Q: How does a binder hold a site that pairs oily, water-shedding helices with polar loops rich in lysine and arginine?

A: It has to cover the nonpolar side chains while offering partners to any polar groups it takes out of water. The site belongs to a Bacillota acetyltransferase of the isoleucine patch superfamily, and the binder is a 70-residue minibinder. All structures and binding outcomes here are computed, not measured.

Q: These are the starting sequences.

Target: MNKMFRLLVQLYGDLRWLWLNGIVNKIPFWPIRWLFYIMCGMKIGKNSRIGIRTTIIYPKNIKIGSGVIINEDCYLDGRGGLDIGDNTSISIYSKIVTASHSKSSETFEYHSNKTHIGQNVWIGIGAIILDDSYIEDECVISAGSVFKGKSEKGYVYAGNPAVIVNERKLVKKYTLKRNSLII

Binder: GLTVEILDEKVIVRAGDESVEMDRPNAGQAILLAILAEYFPAMFERTLRLMEEFGELTAEEVEILRRGRQ

Predicted starting complex, target first:
């Protein structure tokens, strides 16, 4: 593998980023955004929707279940792998991160780790989910919180760092479906 | 070709004598599929394969839509 091949791979990645995040994610019609996202390899289940202006990194490593609603202006980082379970709601301005650097490394070493978000999870406005996180089913990550690590099913997390603040007490799992026809 | 009928609670994509039913929020995707079937056959086929792989359509539904393009 030579310098030319590495340059072409880098150029492809740059062009894909510019395409998705410079053009596609600003198209107001969801079916068109959806088509280009799946053409770039993102797995999107039935009745899911990703809001306008959401940033998509490494879409082929992102798997979104059915009935998932991701609102506007989010950040979805697939570099380390990202799974989002059915009927999860991710509110506006939320950031899901899967890549970072070693804080103890003299070389500022890059690493990426998969993040998993379960079913019927509610990620509040402006929440940050750090790399190597495992959010169990039916959790709430409160607005503005910063979460890392593994959660317990059915709890509400808040703060920075996010900690358990309450039980969610979700009696019955719900199914999400966005009612708008196009947007 | 394919035609799309939008009803109150569902969307029907008609392929000759056969049809595929989709939830009403997918009306835009149904319309897009009909356009791809008419004008962009390679992209239509790839889209159907991806929708099957991702669980949005069953294999039977894909075959109904594929047949309806012809």
């Amino acid at each position: 593998m030579n310098k030319m091949f590495r340059l072409l791979v880098q150029l492809y990645g740059d062009l894909r980023w510019l395409w998705l995040n410079g053009i596609v994610n600003k198209i107001p019609f969801w079916p068109i955004r959806w088509l280009f996202y799946i053409m770039c390899g993102m797995k999107i289940g039935k009745n899911s929707r990703i809001g306008i202006r959401t940033t998509i990194i490494y879409p082929k490593n992102i798997k979104i279940g059915s009935g998932v609603i991701i609102n506007e202006d989010c950040y979805l980082d697939g570099r380390g792998g990202l799974d989002i379970g059915d009927n999860t709601s991710i509110s506006i301005y939320s950031k899901i991160v899967t890549a970072s650097h070693s804080k103890s490394s003299e070389t500022f070493e890059y690493h990426s780790n998969k993040t998993h978000i379960g079913q019927n999870v509610w990620i509040g406005i402006g929440a940050i989910i750090l790399d190597d996180s495992y959010i169990e089913d039916e959790c709430v990550i409160s607005a503005g919180s910063v979460f890392k690590g593994k959660s317990e099913k059915g709890y509400v997390y808040a703060g920075n760092p996010a900690v358990i603040v309450n039980e969610r007490k979700l009696v019955k799992k719900y199914t999400l479906k966005r009612n708008s026809l196009i947007i | 070709g394919l035609t799309v009928e939008i009803l109150d609670e569902k969307v029907i994509v008609r392929a000759g004598d056969e049809s595929v039913e989709m939830d009403r929020p997918n009306a835009g995707q149904a319309i897009l599929l009909a356009i791809l079937a008419e004008y962009f056959p390679a992209m239509f086929e790839r889209t159907l394969r991806l929708m099957e792989e991702f669980g949005e359509l069953t294999a039977e539904e894909v075959e109904i839509l594929r047949r309806g393009r012809q």

Each variant is compared with the best design so far. What does p.Asn26Asp do, where the binder's loop asparagine hydrogen-bonds to target Asn47?

A: It gives a large predicted gain and is carried forward. Asp26 bonds to the backbone of Asn47. A carboxylate accepts hydrogen bonds well, and nearby target Lys46 probably favors its negative charge.

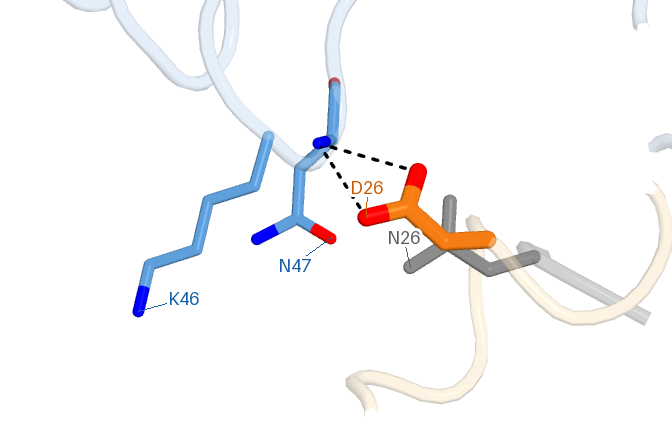
The p.Asn26Asp mutation beside target Lys46 and Asn47, with the old side chain gray, the new one orange and target residues blue. Throughout, dashed lines are the polar contacts of just the one model drawn; the text follows the consensus of the predictions, so the two can differ.

Q: Leu32, in the binder's first helix, rests against target Pro31, Trp34 and Leu35. What about p.Leu32Ala?

A: It is expected to reduce affinity sharply. Alanine keeps no steady contact, presumably being too short to reach this nonpolar patch.

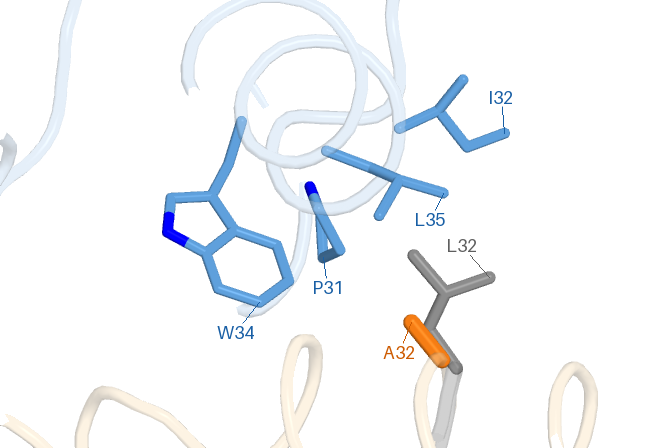
The p.Leu32Ala mutation with target Pro31, Ile32, Trp34 and Leu35.

Q: In the same helix, Gln29 lies against target Trp34. How does p.Gln29Tyr fare?

A: The variant is predicted to bind much more weakly. Tyrosine touches target Pro31 and Trp34 and hydrogen-bonds to Trp30, but binder Asp23 and Pro25 leave target Asn47 as the loop gains contacts at Lys177 and Leu181. The ring may push that loop out of position.

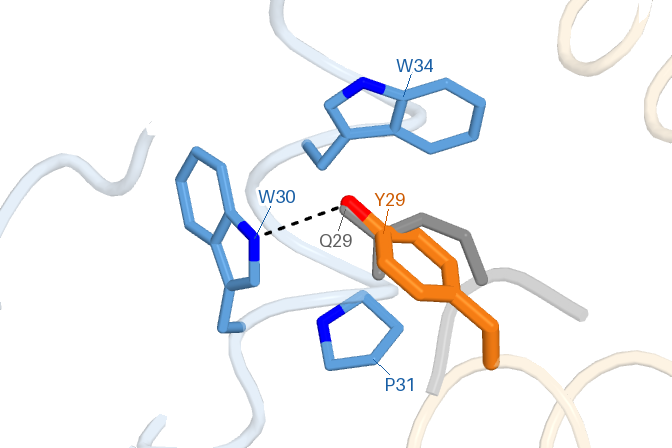
The p.Gln29Tyr mutation with target Trp30, Pro31 and Trp34.

Q: Phe54, in the binder's second helix, covers target Ile38, Met42 and Lys43. And p.Phe54Leu?

A: Predicted affinity is essentially unchanged, so phenylalanine stays. Leucine still reaches Ile38 and Lys43, which suggests the ring is dispensable.

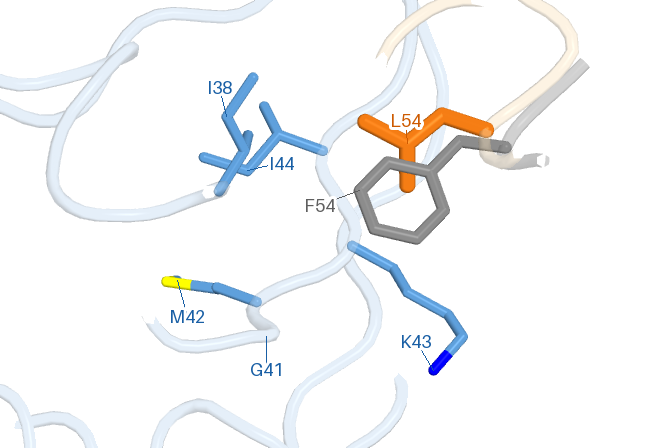
The p.Phe54Leu mutation with target Ile38, Met42 and Lys43.

Q: Gly28, in the first helix, only grazes target Pro31 and Leu181. What follows from p.Gly28Ser?

A: A predicted loss. Serine meets Pro31 and bonds to the Leu181 backbone, but even a small side chain may crowd this spot.

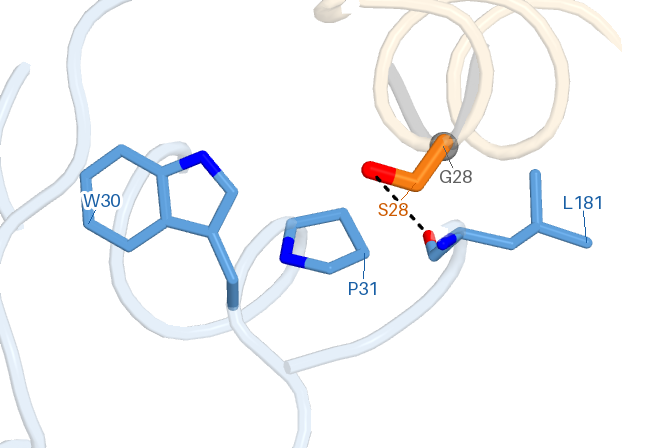
The p.Gly28Ser mutation with target Trp30, Pro31 and Leu181.

Q: What if p.Leu32Met replaces the leucine on target Pro31, Trp34 and Leu35?

A: That is expected to reduce affinity. Methionine keeps Pro31 and Leu35 and adds target Ile32, but gives up Trp34. Nonpolar character alone seems insufficient.

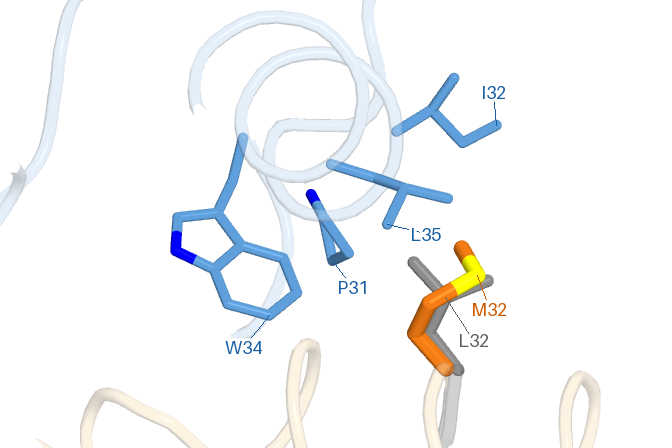
The p.Leu32Met mutation with target Pro31, Ile32, Trp34 and Leu35.

Q: Binder loop residue Glu56 touches target Gly45 and hydrogen-bonds to the Lys46 backbone. What does p.Glu56Tyr do?

A: It is expected to enhance affinity, and joins Asp26 in the best design so far. Tyrosine lies against target Trp34, Ile44, Gly45 and Lys46, hydrogen-bonding to Trp34 and the backbone of Ile44 and Gly45. A ring tipped with a hydroxyl likely suits this boundary between oily and polar surfaces. Binder Arg24 also gains a bond to target Asn179.

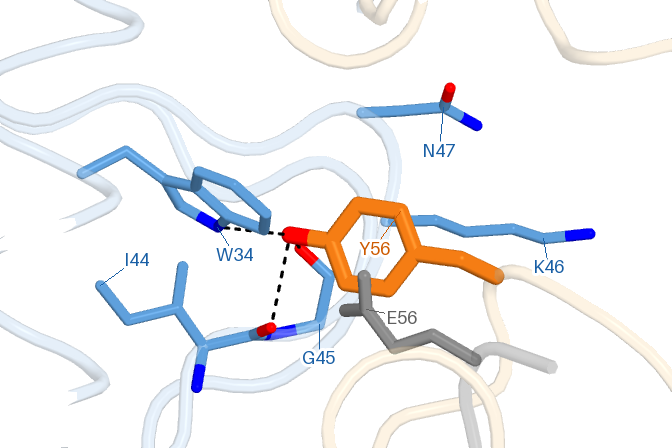
The p.Glu56Tyr mutation with target Trp34, Ile44, Gly45 and Lys46.

Q: Asp23, in a binder loop, forms a salt bridge with target Lys46 and a hydrogen bond with Asn47. How about p.Asp23Asn?

A: This variant is predicted to bind more weakly. The neutral amide keeps Asn47 but loses the salt bridge, pointing to charge as the cause.

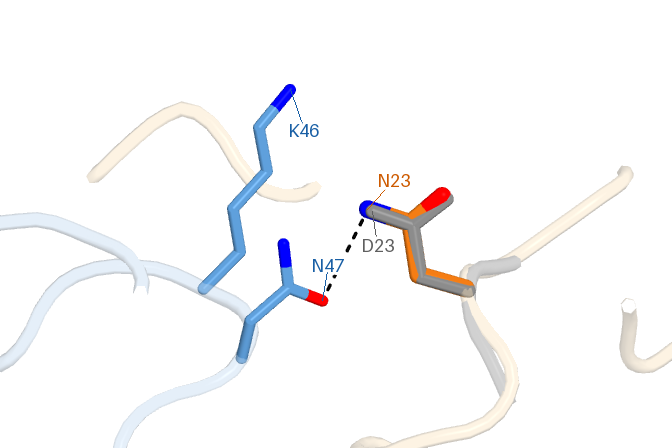
The p.Asp23Asn mutation with target Lys46 and Asn47.

Q: Asp26 sits against target Lys46 and bonds to the Asn47 backbone. What happens with p.Asp26Tyr?

A: The predicted loss is large. Tyrosine keeps those contacts, but binder Leu32 leaves target Trp34, and binder Met43 and Arg46 leave target Met39. Its bulk may shift the binder, and like the original asparagine it lacks the negative charge.

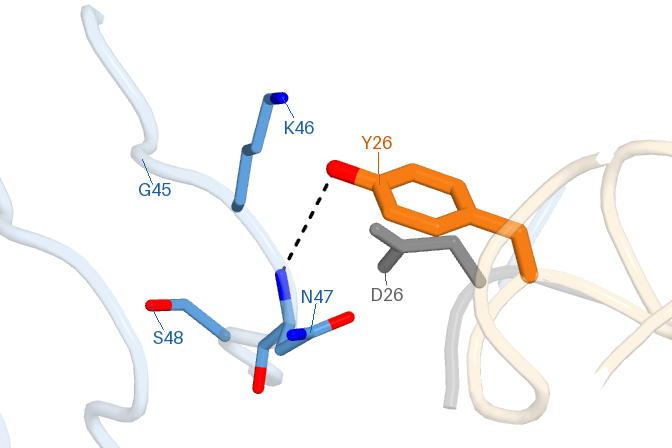
The p.Asp26Tyr mutation with target Gly45, Lys46, Asn47 and Ser48.

Q: And p.Gly28Phe, at the glycine that skims target Pro31 and Leu181?

A: It is expected to reduce affinity greatly. No reliable bound arrangement emerges, so its contacts are unknown. Taken with serine, this suggests there is little room here.

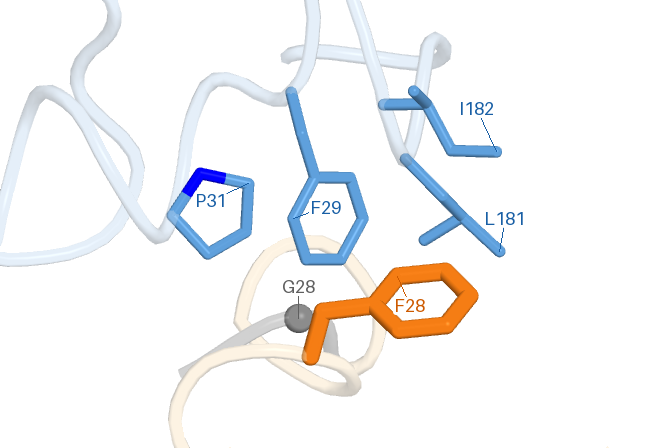
The p.Gly28Phe mutation with target Phe29, Pro31, Leu181 and Ile182.

Q: How does p.Leu32Phe compare with leucine's hold on target Pro31, Trp34 and Leu35?

A: It is predicted to bind far more weakly. The ring touches target Phe29, Pro31, Ile32 and Leu35 but misses Trp34, and the binder's second helix loses contacts with target Met39. Alanine and methionine also miss Trp34, so leucine's shape probably matters.

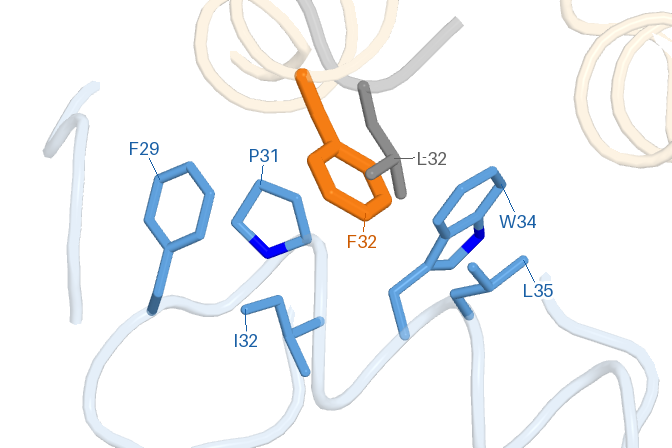
The p.Leu32Phe mutation with target Phe29, Pro31, Ile32, Trp34 and Leu35.

Q: What about p.Asp23Glu, lengthening the acid that engages target Lys46 and Asn47?

A: Predicted affinity holds about level, and aspartate stays. Glutamate preserves both the salt bridge and the hydrogen bond, so charge appears to matter more than length.

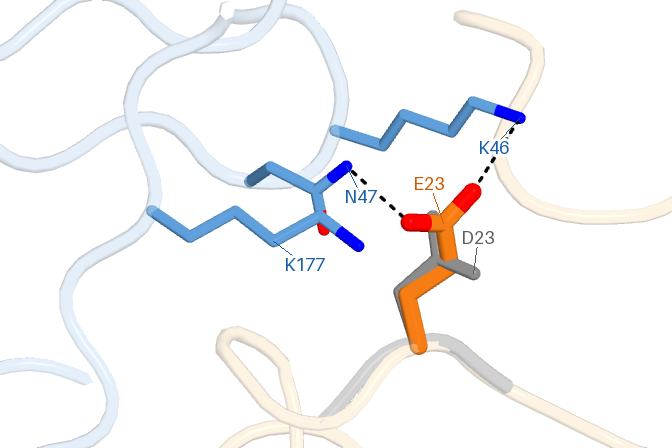
The p.Asp23Glu mutation with target Lys46, Asn47 and Lys177.

Q: Phe54 now contacts target Ile38 and Lys43. What does p.Phe54Asn do?

A: There is no appreciable predicted change, and it is not kept. Asparagine instead touches target Ile44 and bonds to its backbone, perhaps offsetting the lost packing.

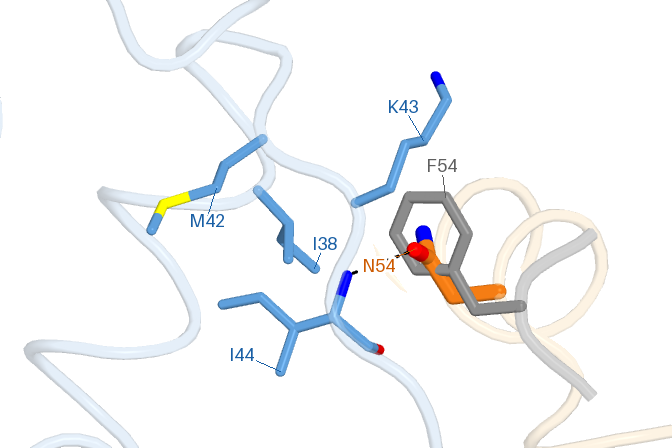
The p.Phe54Asn mutation with target Ile38, Lys43 and Ile44.

Q: Binder loop residue Arg24 leans on target Asn179 and bonds to its backbone. And p.Arg24Asn?

A: The result is a predicted loss. Asparagine only brushes Asn179, and binder Pro25 loses target Lys177. The shorter side chain probably cannot span the gap.

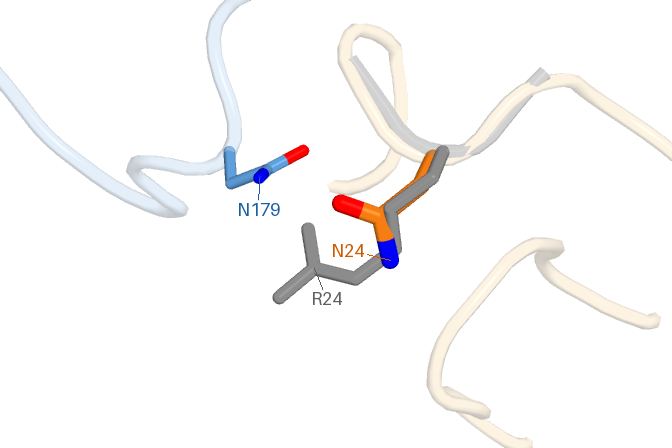
The p.Arg24Asn mutation with target Asn179.

Q: Next door, Pro25 touches target Asn47 and Lys177, and its backbone bonds to Arg49. How does p.Pro25Tyr fare?

A: It is expected to reduce affinity. Tyrosine keeps Lys177 and bonds to target Arg178, but Asn47 and Arg49 are lost, as is binder Arg24's hold on Asn179. Proline's rigidity may keep this loop aligned.

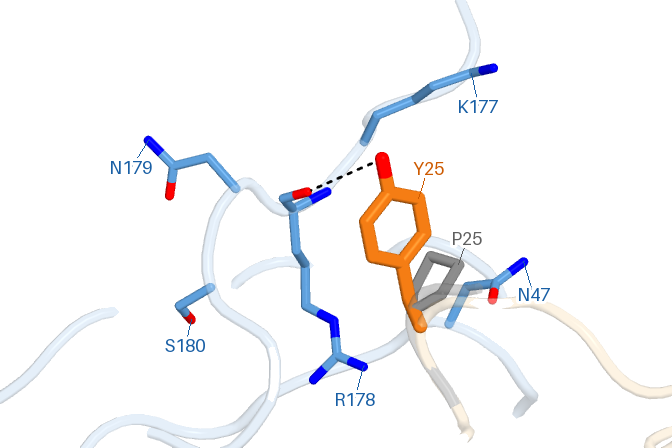
The p.Pro25Tyr mutation with target Asn47, Lys177, Arg178 and Asn179.

Q: Ile6, in the binder's first strand, has only glancing contact with target Leu181. What about p.Ile6Thr?

A: The variant is predicted to bind more weakly. Threonine has no steady target contact. So small a change in contacts hardly explains the result; isoleucine may support the binder's own fold.

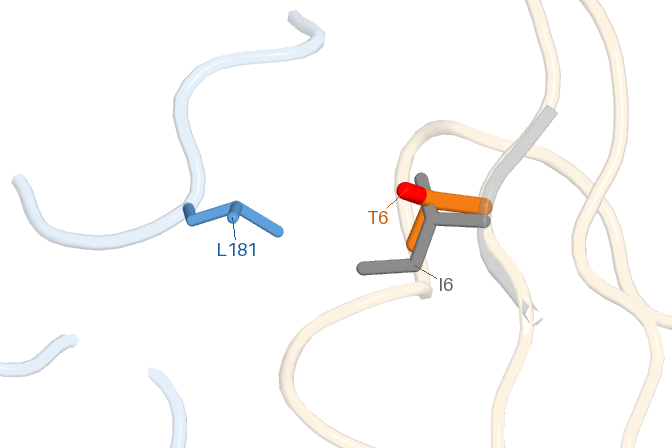
The p.Ile6Thr mutation with target Leu181.

Q: Binder Arg46, in the second helix, rests on target Met39 and bonds to its backbone. What does p.Arg46Phe do?

A: It brings a large predicted loss. Phenylalanine still touches Met39 but cannot donate the hydrogen bond, which may be what secures this helix.

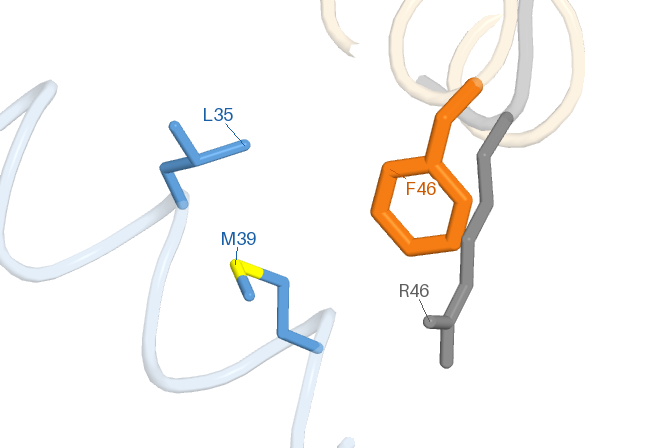
The p.Arg46Phe mutation with target Leu35 and Met39.

Q: Which design is best overall?

A: The one carrying p.Asn26Asp/p.Glu56Tyr, predicted to bind much more tightly than the start, with a confidently modelled interface.

Final binder: GLTVEILDEKVIVRAGDESVEMDRPDAGQAILLAILAEYFPAMFERTLRLMEEFGYLTAEEVEILRRGRQ

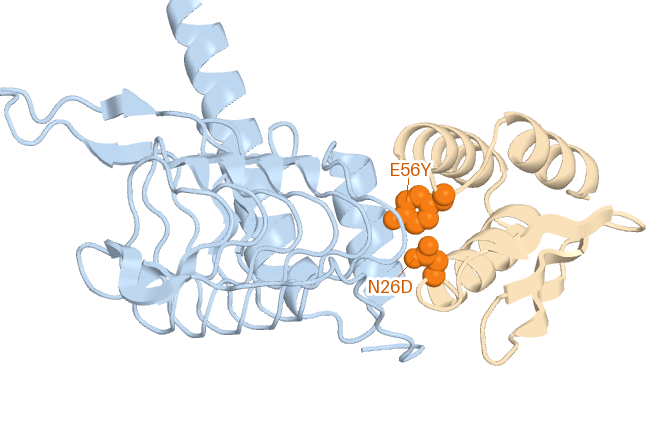
The final complex, with the target pale blue, the binder pale orange and the side chains of p.Asn26Asp/p.Glu56Tyr as orange spheres.

Q: What does this target want from a binder?

A: Against the target's helices, the predictions favor binder Leu32 on Pro31, Trp34 and Leu35, Gln29 beside Trp34, and Arg46 bonding to Met39. Binder Thr47, Leu50 and Met51 also cover this face, though no variant tests them.

Along the target's loops, they favor an acid at binder position 23 and aspartate at 26, near Lys46 and Asn47, with Arg24 reaching Asn179 and Pro25 between. Binder Tyr56 links target Trp34 to the loop backbone, while position 54 accepts phenylalanine, leucine or asparagine.

They argue against giving binder Gly28 a side chain, reshaping Leu32, removing either acid's charge, swapping Ile6 for threonine, or placing aromatic rings at 25, 26, 29 or 46. New contacts often fail to pay when they displace existing ones.